The starting design was a nanobody (VHH) modelled against the ribonuclease P/MRP protein subunit POP5 from Hanseniaspora.

Target sequence: MVRLKNRYILFEILYPPTGETLSENIILQHRHQKNNEKLNITSKMIVYELKKMIRIYLGDQGLAKANIMLQMKYFNSTTSMGILKCSFDFYKIVILGLSMIQQLSTGGDNGSFIKGMFINVLKLSATIKKVEEFGIERNKKLIKRINFAQRKNNNLNIDFESVDKSIIIQIF

Starting sequence: EVQLVESGGGVVQPGGSLRLSCVASRIIDDERFIAWYRQTPGNQRDWLATILDDDEIIYADSVKGRFTVSRDNAKNTVYLQMNSLRPEDTALYYCRDLLRNYWGQGTLVTVSS

Here is the predicted structure of the unmutated complex.
Amino acid sequence: MVRLKNRYILFEILYPPTGETLSENIILQHRHQKNNEKLNITSKMIVYELKKMIRIYLGDQGLAKANIMLQMKYFNSTTSMGILKCSFDFYKIVILGLSMIQQLSTGGDNGSFIKGMFINVLKLSATIKKVEEFGIERNKKLIKRINFAQRKNNNLNIDFESVDKSIIIQIF
Amino acid sequence: EVQLVESGGGVVQPGGSLRLSCVASRIIDDERFIAWYRQTPGNQRDWLATILDDDEIIYADSVKGRFTVSRDNAKNTVYLQMNSLRPEDTALYYCRDLLRNYWGQGTLVTVSS
Repeated sequence: MVRLKNRYILFEILYPPTGETLSENIILQHRHQKNNEKLNITSKMIVYELKKMIRIYLGDQGLAKANIMLQMKYFNSTTSMGILKCSFDFYKIVILGLSMIQQLSTGGDNGSFIKGMFINVLKLSATIKKVEEFGIERNKKLIKRINFAQRKNNNLNIDFESVDKSIIIQIF
Repeated sequence: EVQLVESGGGVVQPGGSLRLSCVASRIIDDERFIAWYRQTPGNQRDWLATILDDDEIIYADSVKGRFTVSRDNAKNTVYLQMNSLRPEDTALYYCRDLLRNYWGQGTLVTVSS
């Protein structure tokens, strides 16, 4: 009996900076609201677009390969960070697909999109514990930078300080 | 630390050709996933092509048949050969290491009479 090997991909969603200063842009690039309702980004939207990009450029065979063991293990819309599980043999296809994402369908029948973003791969590991540890440390540093930038940019009404630190630090 | 440096940009007439280079600052022996993007002012970066570490190459439909990617492992370099250039190909061109999220600084391509 052959044991299938896997990979874990830690990623984040980034938006184009539109501010005038570096501190504004740190906030704006990470402006995932404290609830899903403002942007309404879900793990299903990400997986749908990922599979769509893979199918368009790699066909049904590429999609079938990428789909082996493919699972969103974690996604937090507040931090816009997620962890994808995929097979060791085909994780490169998944990373390629993530690199092609430039919009997300908002779902339903209306056909609207969230545009102007890209997926940034932060860490790849054979164990989920390593990507969790990396994500927690990154989130601690990011929250400090956002809080400092928020104090300098009082006119930016982005509520990152109400985010529960235990939720952000504990990705699971 | 690995840096990526693009070069080979310049001014060329419509129908012309250019070859861009993407050089890594040191040899990366495993898993070199290099993608090319381009960006025009006010727009997001558009993916163009990716070369995998087994030399399989995937092209965006917008450039398939006109652009070709190749790699010279001895020089740690990935190339983008651009043929039949059009004015709409005018952009800042970037390479990116997809696995380590390294970007180059970009090289400007201008296609105009």

All structures and outcomes described here were computed, and none came from measurement. Residues were numbered sequentially along each chain, not by an antibody scheme.

The nanobody lay across helices and strands of POP5. On the helices, binder Phe33 (CDR1), Trp47 (framework), Thr50 and Ile58 (CDR2), and Leu98 and Leu99 (CDR3) covered a surface formed by target Tyr57, Leu58, Lys92, Ile95, Leu96, Ser99 and Met100. Binder Glu31 hydrogen-bonded to target Tyr91, and binder Asp53 formed a salt bridge with target Lys92. On the strands, CDR3 residues Arg96 and Asn101 hydrogen-bonded to the target's Ile119 backbone and Asn120, respectively. Framework residues Tyr37, Gln44 and Arg45 supplied further hydrogen bonds.

The first candidate, Ile58→Met + Tyr59→Met + Leu98→Tyr + Asn101→Tyr, was a far poorer predicted binder than the starting design. Originally, Ile58 had rested on target Leu58 and Leu96, Tyr59 had grazed target Tyr57, and the two CDR3 residues had met target Ser99 and Asn120. The candidate could not be placed reliably, so its new contacts were unknown and no single substitution could be blamed. The starting sequence remained the working design.

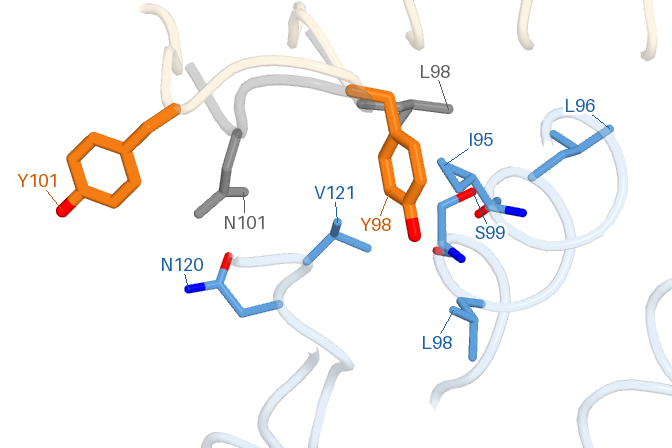
Binder Leu98→Tyr and Asn101→Tyr are laid onto the earlier pose near target Ile95, Ser99 and Asn120, with old side chains gray, new ones orange and target residues blue. Each close-up shows one of several predicted models, with close polar atoms joined by dashes; the text counts only contacts that most of the models share.

Ile58→Gly, tried alone, was about as likely to bind as the working design, by the model, and was not retained. Removing the side chain replaced packing on target Leu58 and Leu96 with a faint touch on target Tyr57. Binder Trp47 also lost its packing on that tyrosine, while binder Thr50 gained a hydrogen bond to target Ser99. The isoleucine therefore appeared dispensable, or its loss was offset.

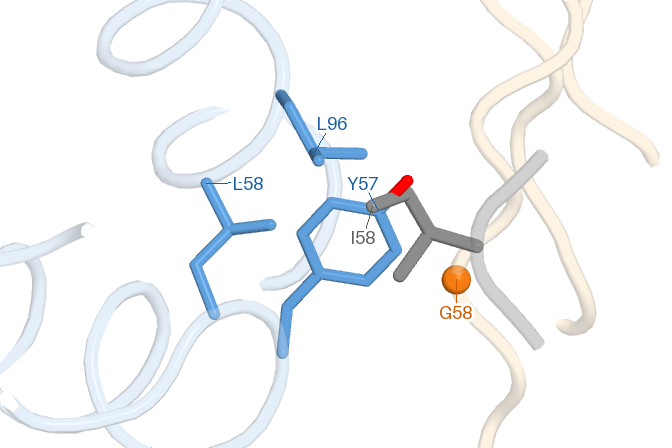
Binder Ile58→Gly is shown with target Tyr57, Leu58 and Leu96.

With Phe33→Tyr + Arg96→Val + Leu98→Trp + Asn101→Glu, the next candidate was far inferior by the score. No dependable pose emerged. Valine could not have reproduced an arginine side chain's hydrogen bond to the target's Ile119 backbone, and tryptophan may have been too bulky where leucine had met target Ser99. Neither possibility could be separated from the other changes.

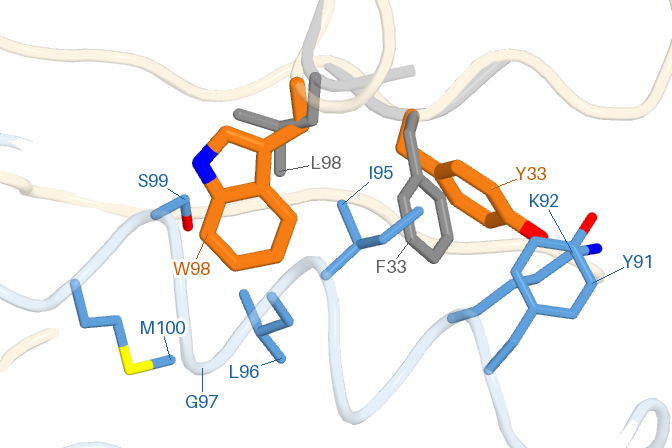
Binder Leu98→Trp and Phe33→Tyr are laid onto the earlier pose beside target Lys92, Ile95, Leu96 and Ser99.

Glu31→Trp + Tyr59→Asn made the nanobody much less likely to bind, by the model. The CDR1 glutamate that had hydrogen-bonded to target Tyr91 gave way to a large aromatic ring, while position 59 had been only marginally in contact. That made position 31 the more plausible cause, although the pose was too uncertain to confirm it.

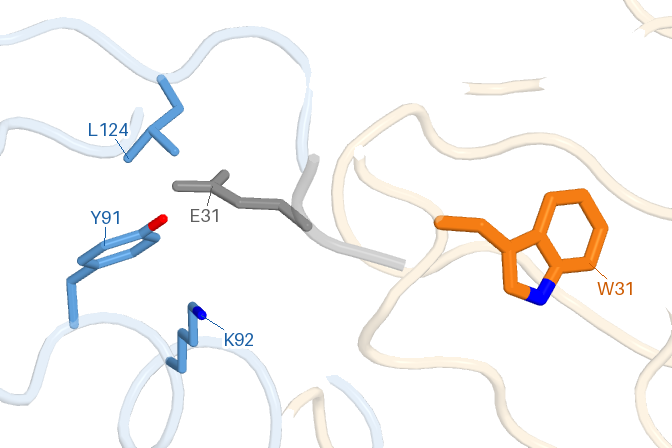
Binder Glu31→Trp is overlaid on the earlier pose near target Tyr91, Lys92 and Leu124.

The pair Tyr59→His + Leu99→Gln gave a poorer predicted binder. Leu99 of CDR3 had lain against target Ile95, a pairing of hydrocarbon side chains that polar glutamine would be expected to serve less well. This remained an inference, because the candidate had no trustworthy placement and the histidine was not tested separately.

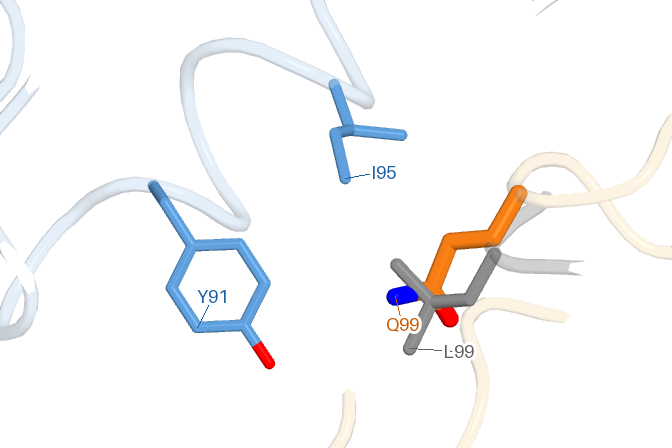
Binder Leu99→Gln is shown with target Tyr91 and Ile95.

The single substitution Leu98→Lys was far inferior by the score. The binder's leucine had packed against target Ser99, and with lysine there the model found no convincing arrangement of the complex. Covering a charged group without a partner is costly, which probably made lysine unsuitable beside this largely nonpolar stretch of helix. Here the loss could be assigned to one position.

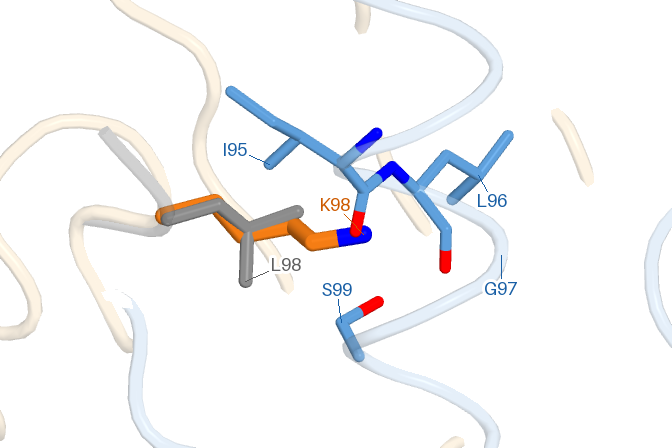
Binder Leu98→Lys is laid onto the earlier pose beside target Ile95, Leu96 and Ser99.

Glu31→Asp + Ile58→Val + Tyr59→Arg + Arg96→Trp produced a better predicted binder. The pose shifted, and position 96 exchanged its hydrogen bond to the target's Ile119 backbone for aromatic packing on target Phe118. Val58 lay against target Tyr57 instead of Leu58 and Leu96, while Arg59, like the tyrosine before it, only skimmed that residue. The shorter Asp31 lost the hydrogen bond to target Tyr91, and binder Phe33 no longer packed on target Ile95. The new packing may have outweighed these losses, but individual contributions were unresolved. All four substitutions entered the working design.

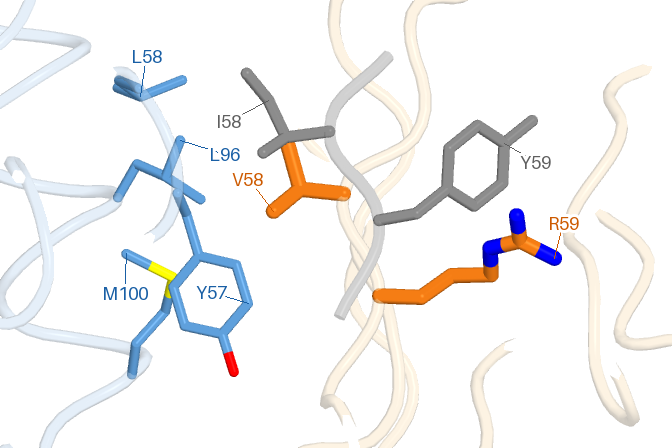
Binder Ile58→Val and Tyr59→Arg are shown with target Tyr57, Leu58, Leu96 and Met100.

On that background, Glu56→Met + Arg59→Ile was superior by the score. Glu56 had made no consistent contact, whereas Met56 just reached target Leu96, and position 59 still only grazed target Tyr57. The clearer changes lay elsewhere: binder Trp47 and Leu52 gained packing on target Gln102 and Lys92, respectively, and binder Thr50 hydrogen-bonded to target Ser99. Replacing two charged CDR2 residues with nonpolar ones may have helped this region settle against the helices. Both substitutions were carried forward.

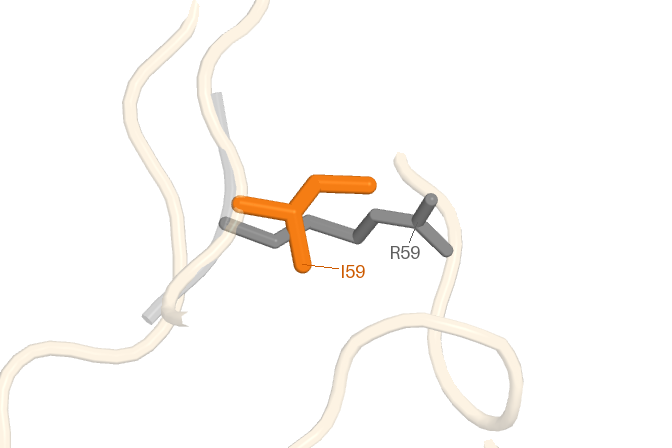
Binder Arg59→Ile is shown with no target residue close enough to be drawn.

A candidate carrying Phe33→Tyr + Ile59→Phe was less likely to bind, by the model. Phe33 had packed on target Tyr91 and Lys92, whereas the tyrosine hydrogen-bonded to Tyr91 and packed on Lys92 and Ile95. Phe59 stayed peripheral. Binder Gln44 and Met56 gained packing, but binder Asp61 lost its backbone hydrogen bond and packing with target Tyr57, and binder Leu99 came off target Ile95. The added contacts apparently did not compensate.

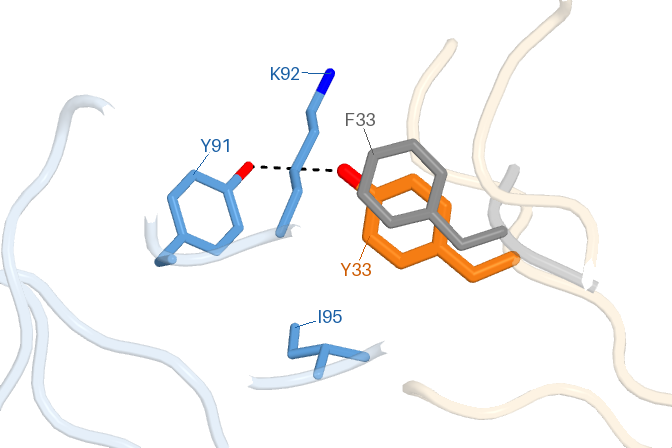
Binder Phe33→Tyr is shown with target Tyr91, Lys92 and Ile95.

Phe33→Leu + Asp53→Phe + Ile59→Phe + Asn101→Arg yielded a much poorer predicted binder. The substitutions removed the carboxylate that had paired with target Lys92 and replaced the amide that had hydrogen-bonded to target Asn120. Losing the salt bridge was a plausible contributor, but with four changes and no reliable pose, its share was unknown.

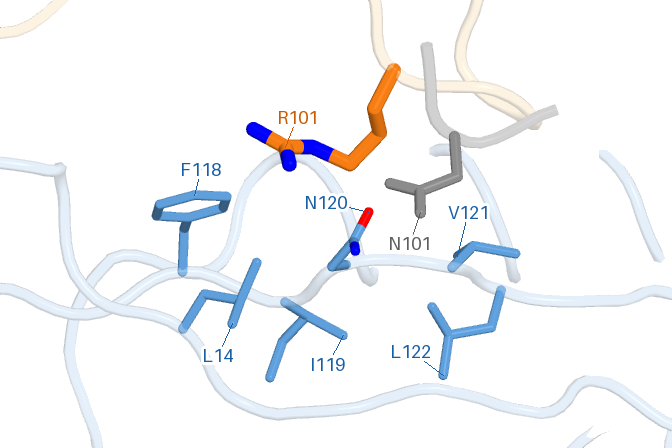
Binder Asn101→Arg is shown near target Phe118, Asn120, Val121 and Leu122.

The combination Phe33→Met + Leu52→Phe + Ile59→Tyr + Trp96→Arg was far inferior by the score. Met33 kept the packing on target Lys92 but not Tyr91, Phe52 reached target Leu96 as well as Lys92, and Tyr59 made no lasting contact. Arg96 traded packing on target Phe118 for hydrogen bonds to the target's Ile119 backbone and Asn120. Meanwhile, binder Trp47 lost its hold on target Gln102, and binder Thr50 its bond to target Ser99. New hydrogen bonds on the strand were thus not enough to rescue this combination.

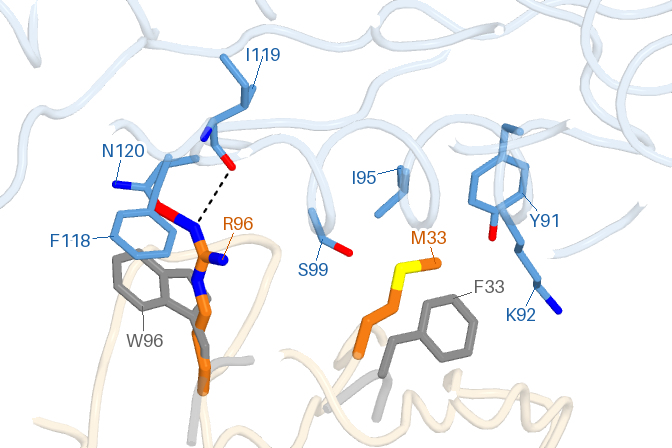
Binder Phe33→Met and Trp96→Arg are shown with target Tyr91, Lys92, Phe118, Ile119 and Asn120.

After Thr50→Trp + Val58→Phe + Ile59→Trp + Leu99→Ile, the nanobody was far less likely to bind, by the model. The small Thr50 and Val58 had both fitted against target Leu96, with the threonine also bonding to target Ser99 and the valine meeting target Tyr57. Three large aromatic residues may have overcrowded CDR2, though the complex was too poorly defined to show this.

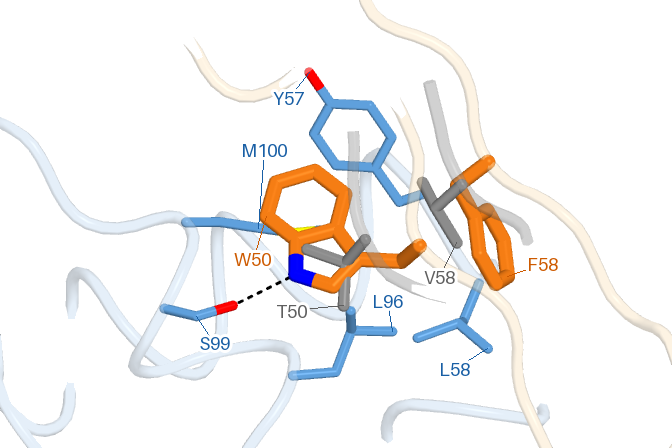
Binder Val58→Phe and Thr50→Trp are shown with target Tyr57, Leu58, Leu96 and Ser99.

Phe33→Met on its own gave a better predicted binder. Where the ring had rested on target Tyr91 and Lys92, methionine lay along Lys92, Ile95 and Leu96, suggesting that a flexible nonpolar chain followed this helix more closely. Binder Asp31 gained packing on target Lys92, and binder Met56 on target Leu58. In exchange, binder Trp47 and Leu52 lost packing on target Gln102 and Lys92, and binder Thr50 lost its hydrogen bond. Met33 joined the working design, and its earlier poor showing probably reflected the substitutions that had accompanied it.

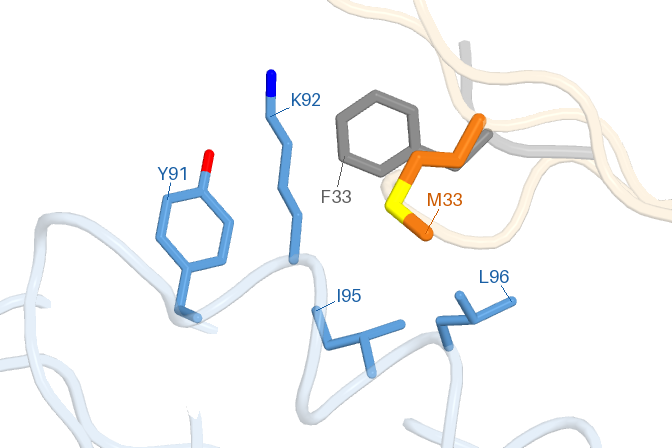
Binder Phe33→Met is shown with target Tyr91, Lys92, Ile95 and Leu96.

The reversion Trp96→Arg was inferior by the score. In the working design, the tryptophan only brushed target Phe118 and Asn120. Arginine restored the hydrogen bond to the target's Ile119 backbone, and binder Trp103 gained packing on target Phe118, so the contacts did not explain the decline. The cost of partly burying a charge was one possibility. Tryptophan was kept.

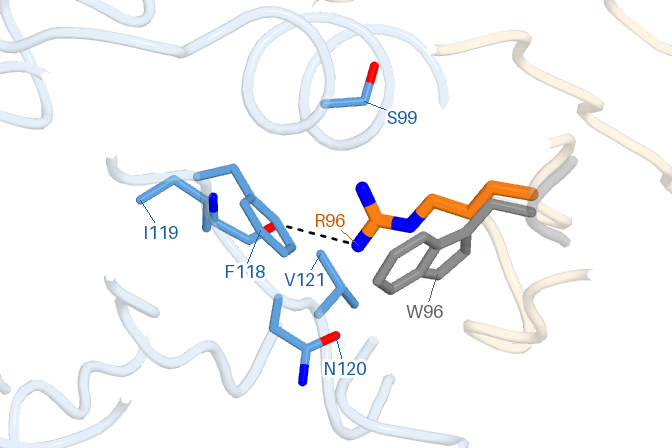
Binder Trp96→Arg is shown with target Phe118, Ile119 and Asn120.

Asp31→Trp + Leu52→Pro + Ile59→Ala + Leu99→Tyr resulted in a far poorer predicted binder. By this stage Asp31 formed a salt bridge with target Lys92, which tryptophan could not preserve, while the other three residues touched the target only lightly. Proline could also have distorted the CDR2 backbone. No credible pose was available to distinguish these explanations.

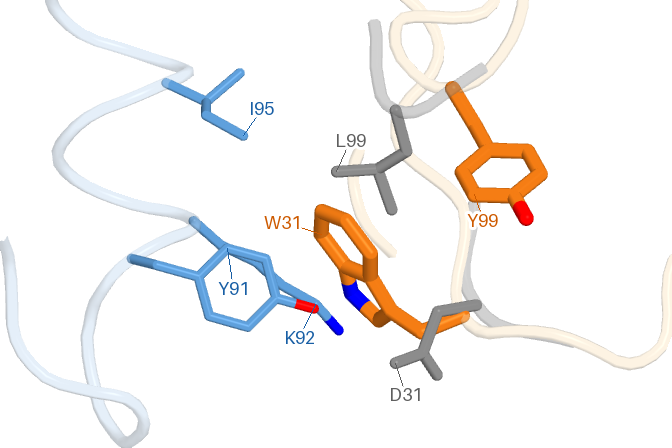
Binder Leu99→Tyr and Asp31→Trp are overlaid on the earlier pose near target Tyr91, Lys92 and Ile95.

Asn101→Arg left the nanobody less likely to bind, by the model. The asparagine had made only glancing contact with target Asn120, Val121 and Leu122, whereas arginine packed on the latter two and hydrogen-bonded to the Leu122 backbone. These added contacts did not account for the result, although a long, positively charged side chain again appeared unfavorable beside this strand.

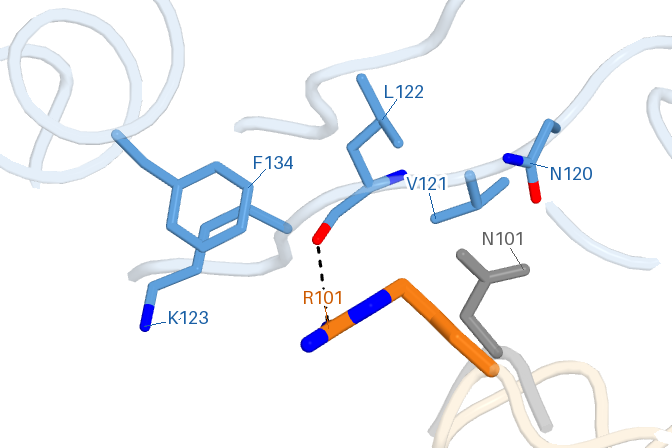
Binder Asn101→Arg is shown with target Asn120, Val121, Leu122 and Lys123.

The best design overall was the one obtained with the lone Phe33→Met substitution. Relative to the start, it carried Glu31→Asp + Phe33→Met + Glu56→Met + Ile58→Val + Tyr59→Ile + Arg96→Trp. It was a far better predicted binder, with a confidently modelled interface.

Final sequence: EVQLVESGGGVVQPGGSLRLSCVASRIIDDDRMIAWYRQTPGNQRDWLATILDDDMIVIADSVKGRFTVSRDNAKNTVYLQMNSLRPEDTALYYCWDLLRNYWGQGTLVTVSS

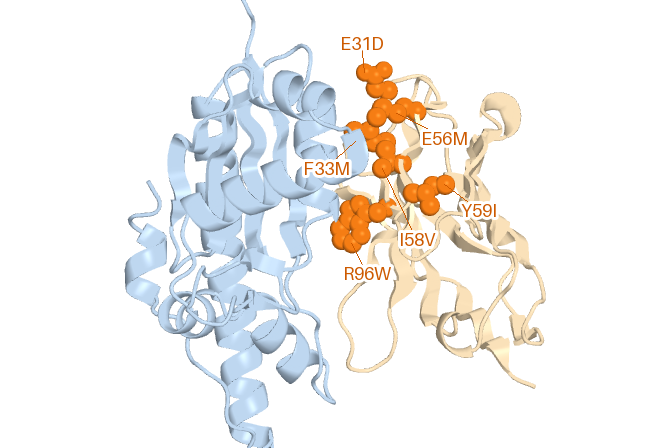
The whole final complex is shown with the target pale blue, the binder pale orange and the side chains that differ from the start as orange spheres.

Overall, the predictions favored a binder that covered the POP5 helices with mostly nonpolar side chains of moderate size. The clearest preferences were methionine over phenylalanine at binder position 33, against target Lys92, Ile95 and Leu96, and leucine over lysine at 98, against target Ser99. Binder Thr50, Met56 and Val58 extended this cover to target Leu96, Leu58 and Tyr57, although glycine had been tolerated at 58. Binder Asp31 supplied an acidic partner for target Lys92. The unchanged framework carried much of the remainder: Tyr37 bonded to the target's Ser99 backbone, Arg45 lay on target Phe118, Trp47 packed on target Tyr57 and Met100, and the backbones of Asp46, Trp47 and Asp61 bonded to target Gln102 or Tyr57.

Beside the target strand, the predictions favored tryptophan at binder position 96 and asparagine at 101 over arginine, even though arginine added hydrogen bonds. The best-supported change to avoid was a positive charge at CDR3 position 96, 98 or 101. Large aromatic residues at binder positions 31, 50, 53, 58, 98 and 99 were also disfavored, but less certainly, because each was tried only alongside other substitutions.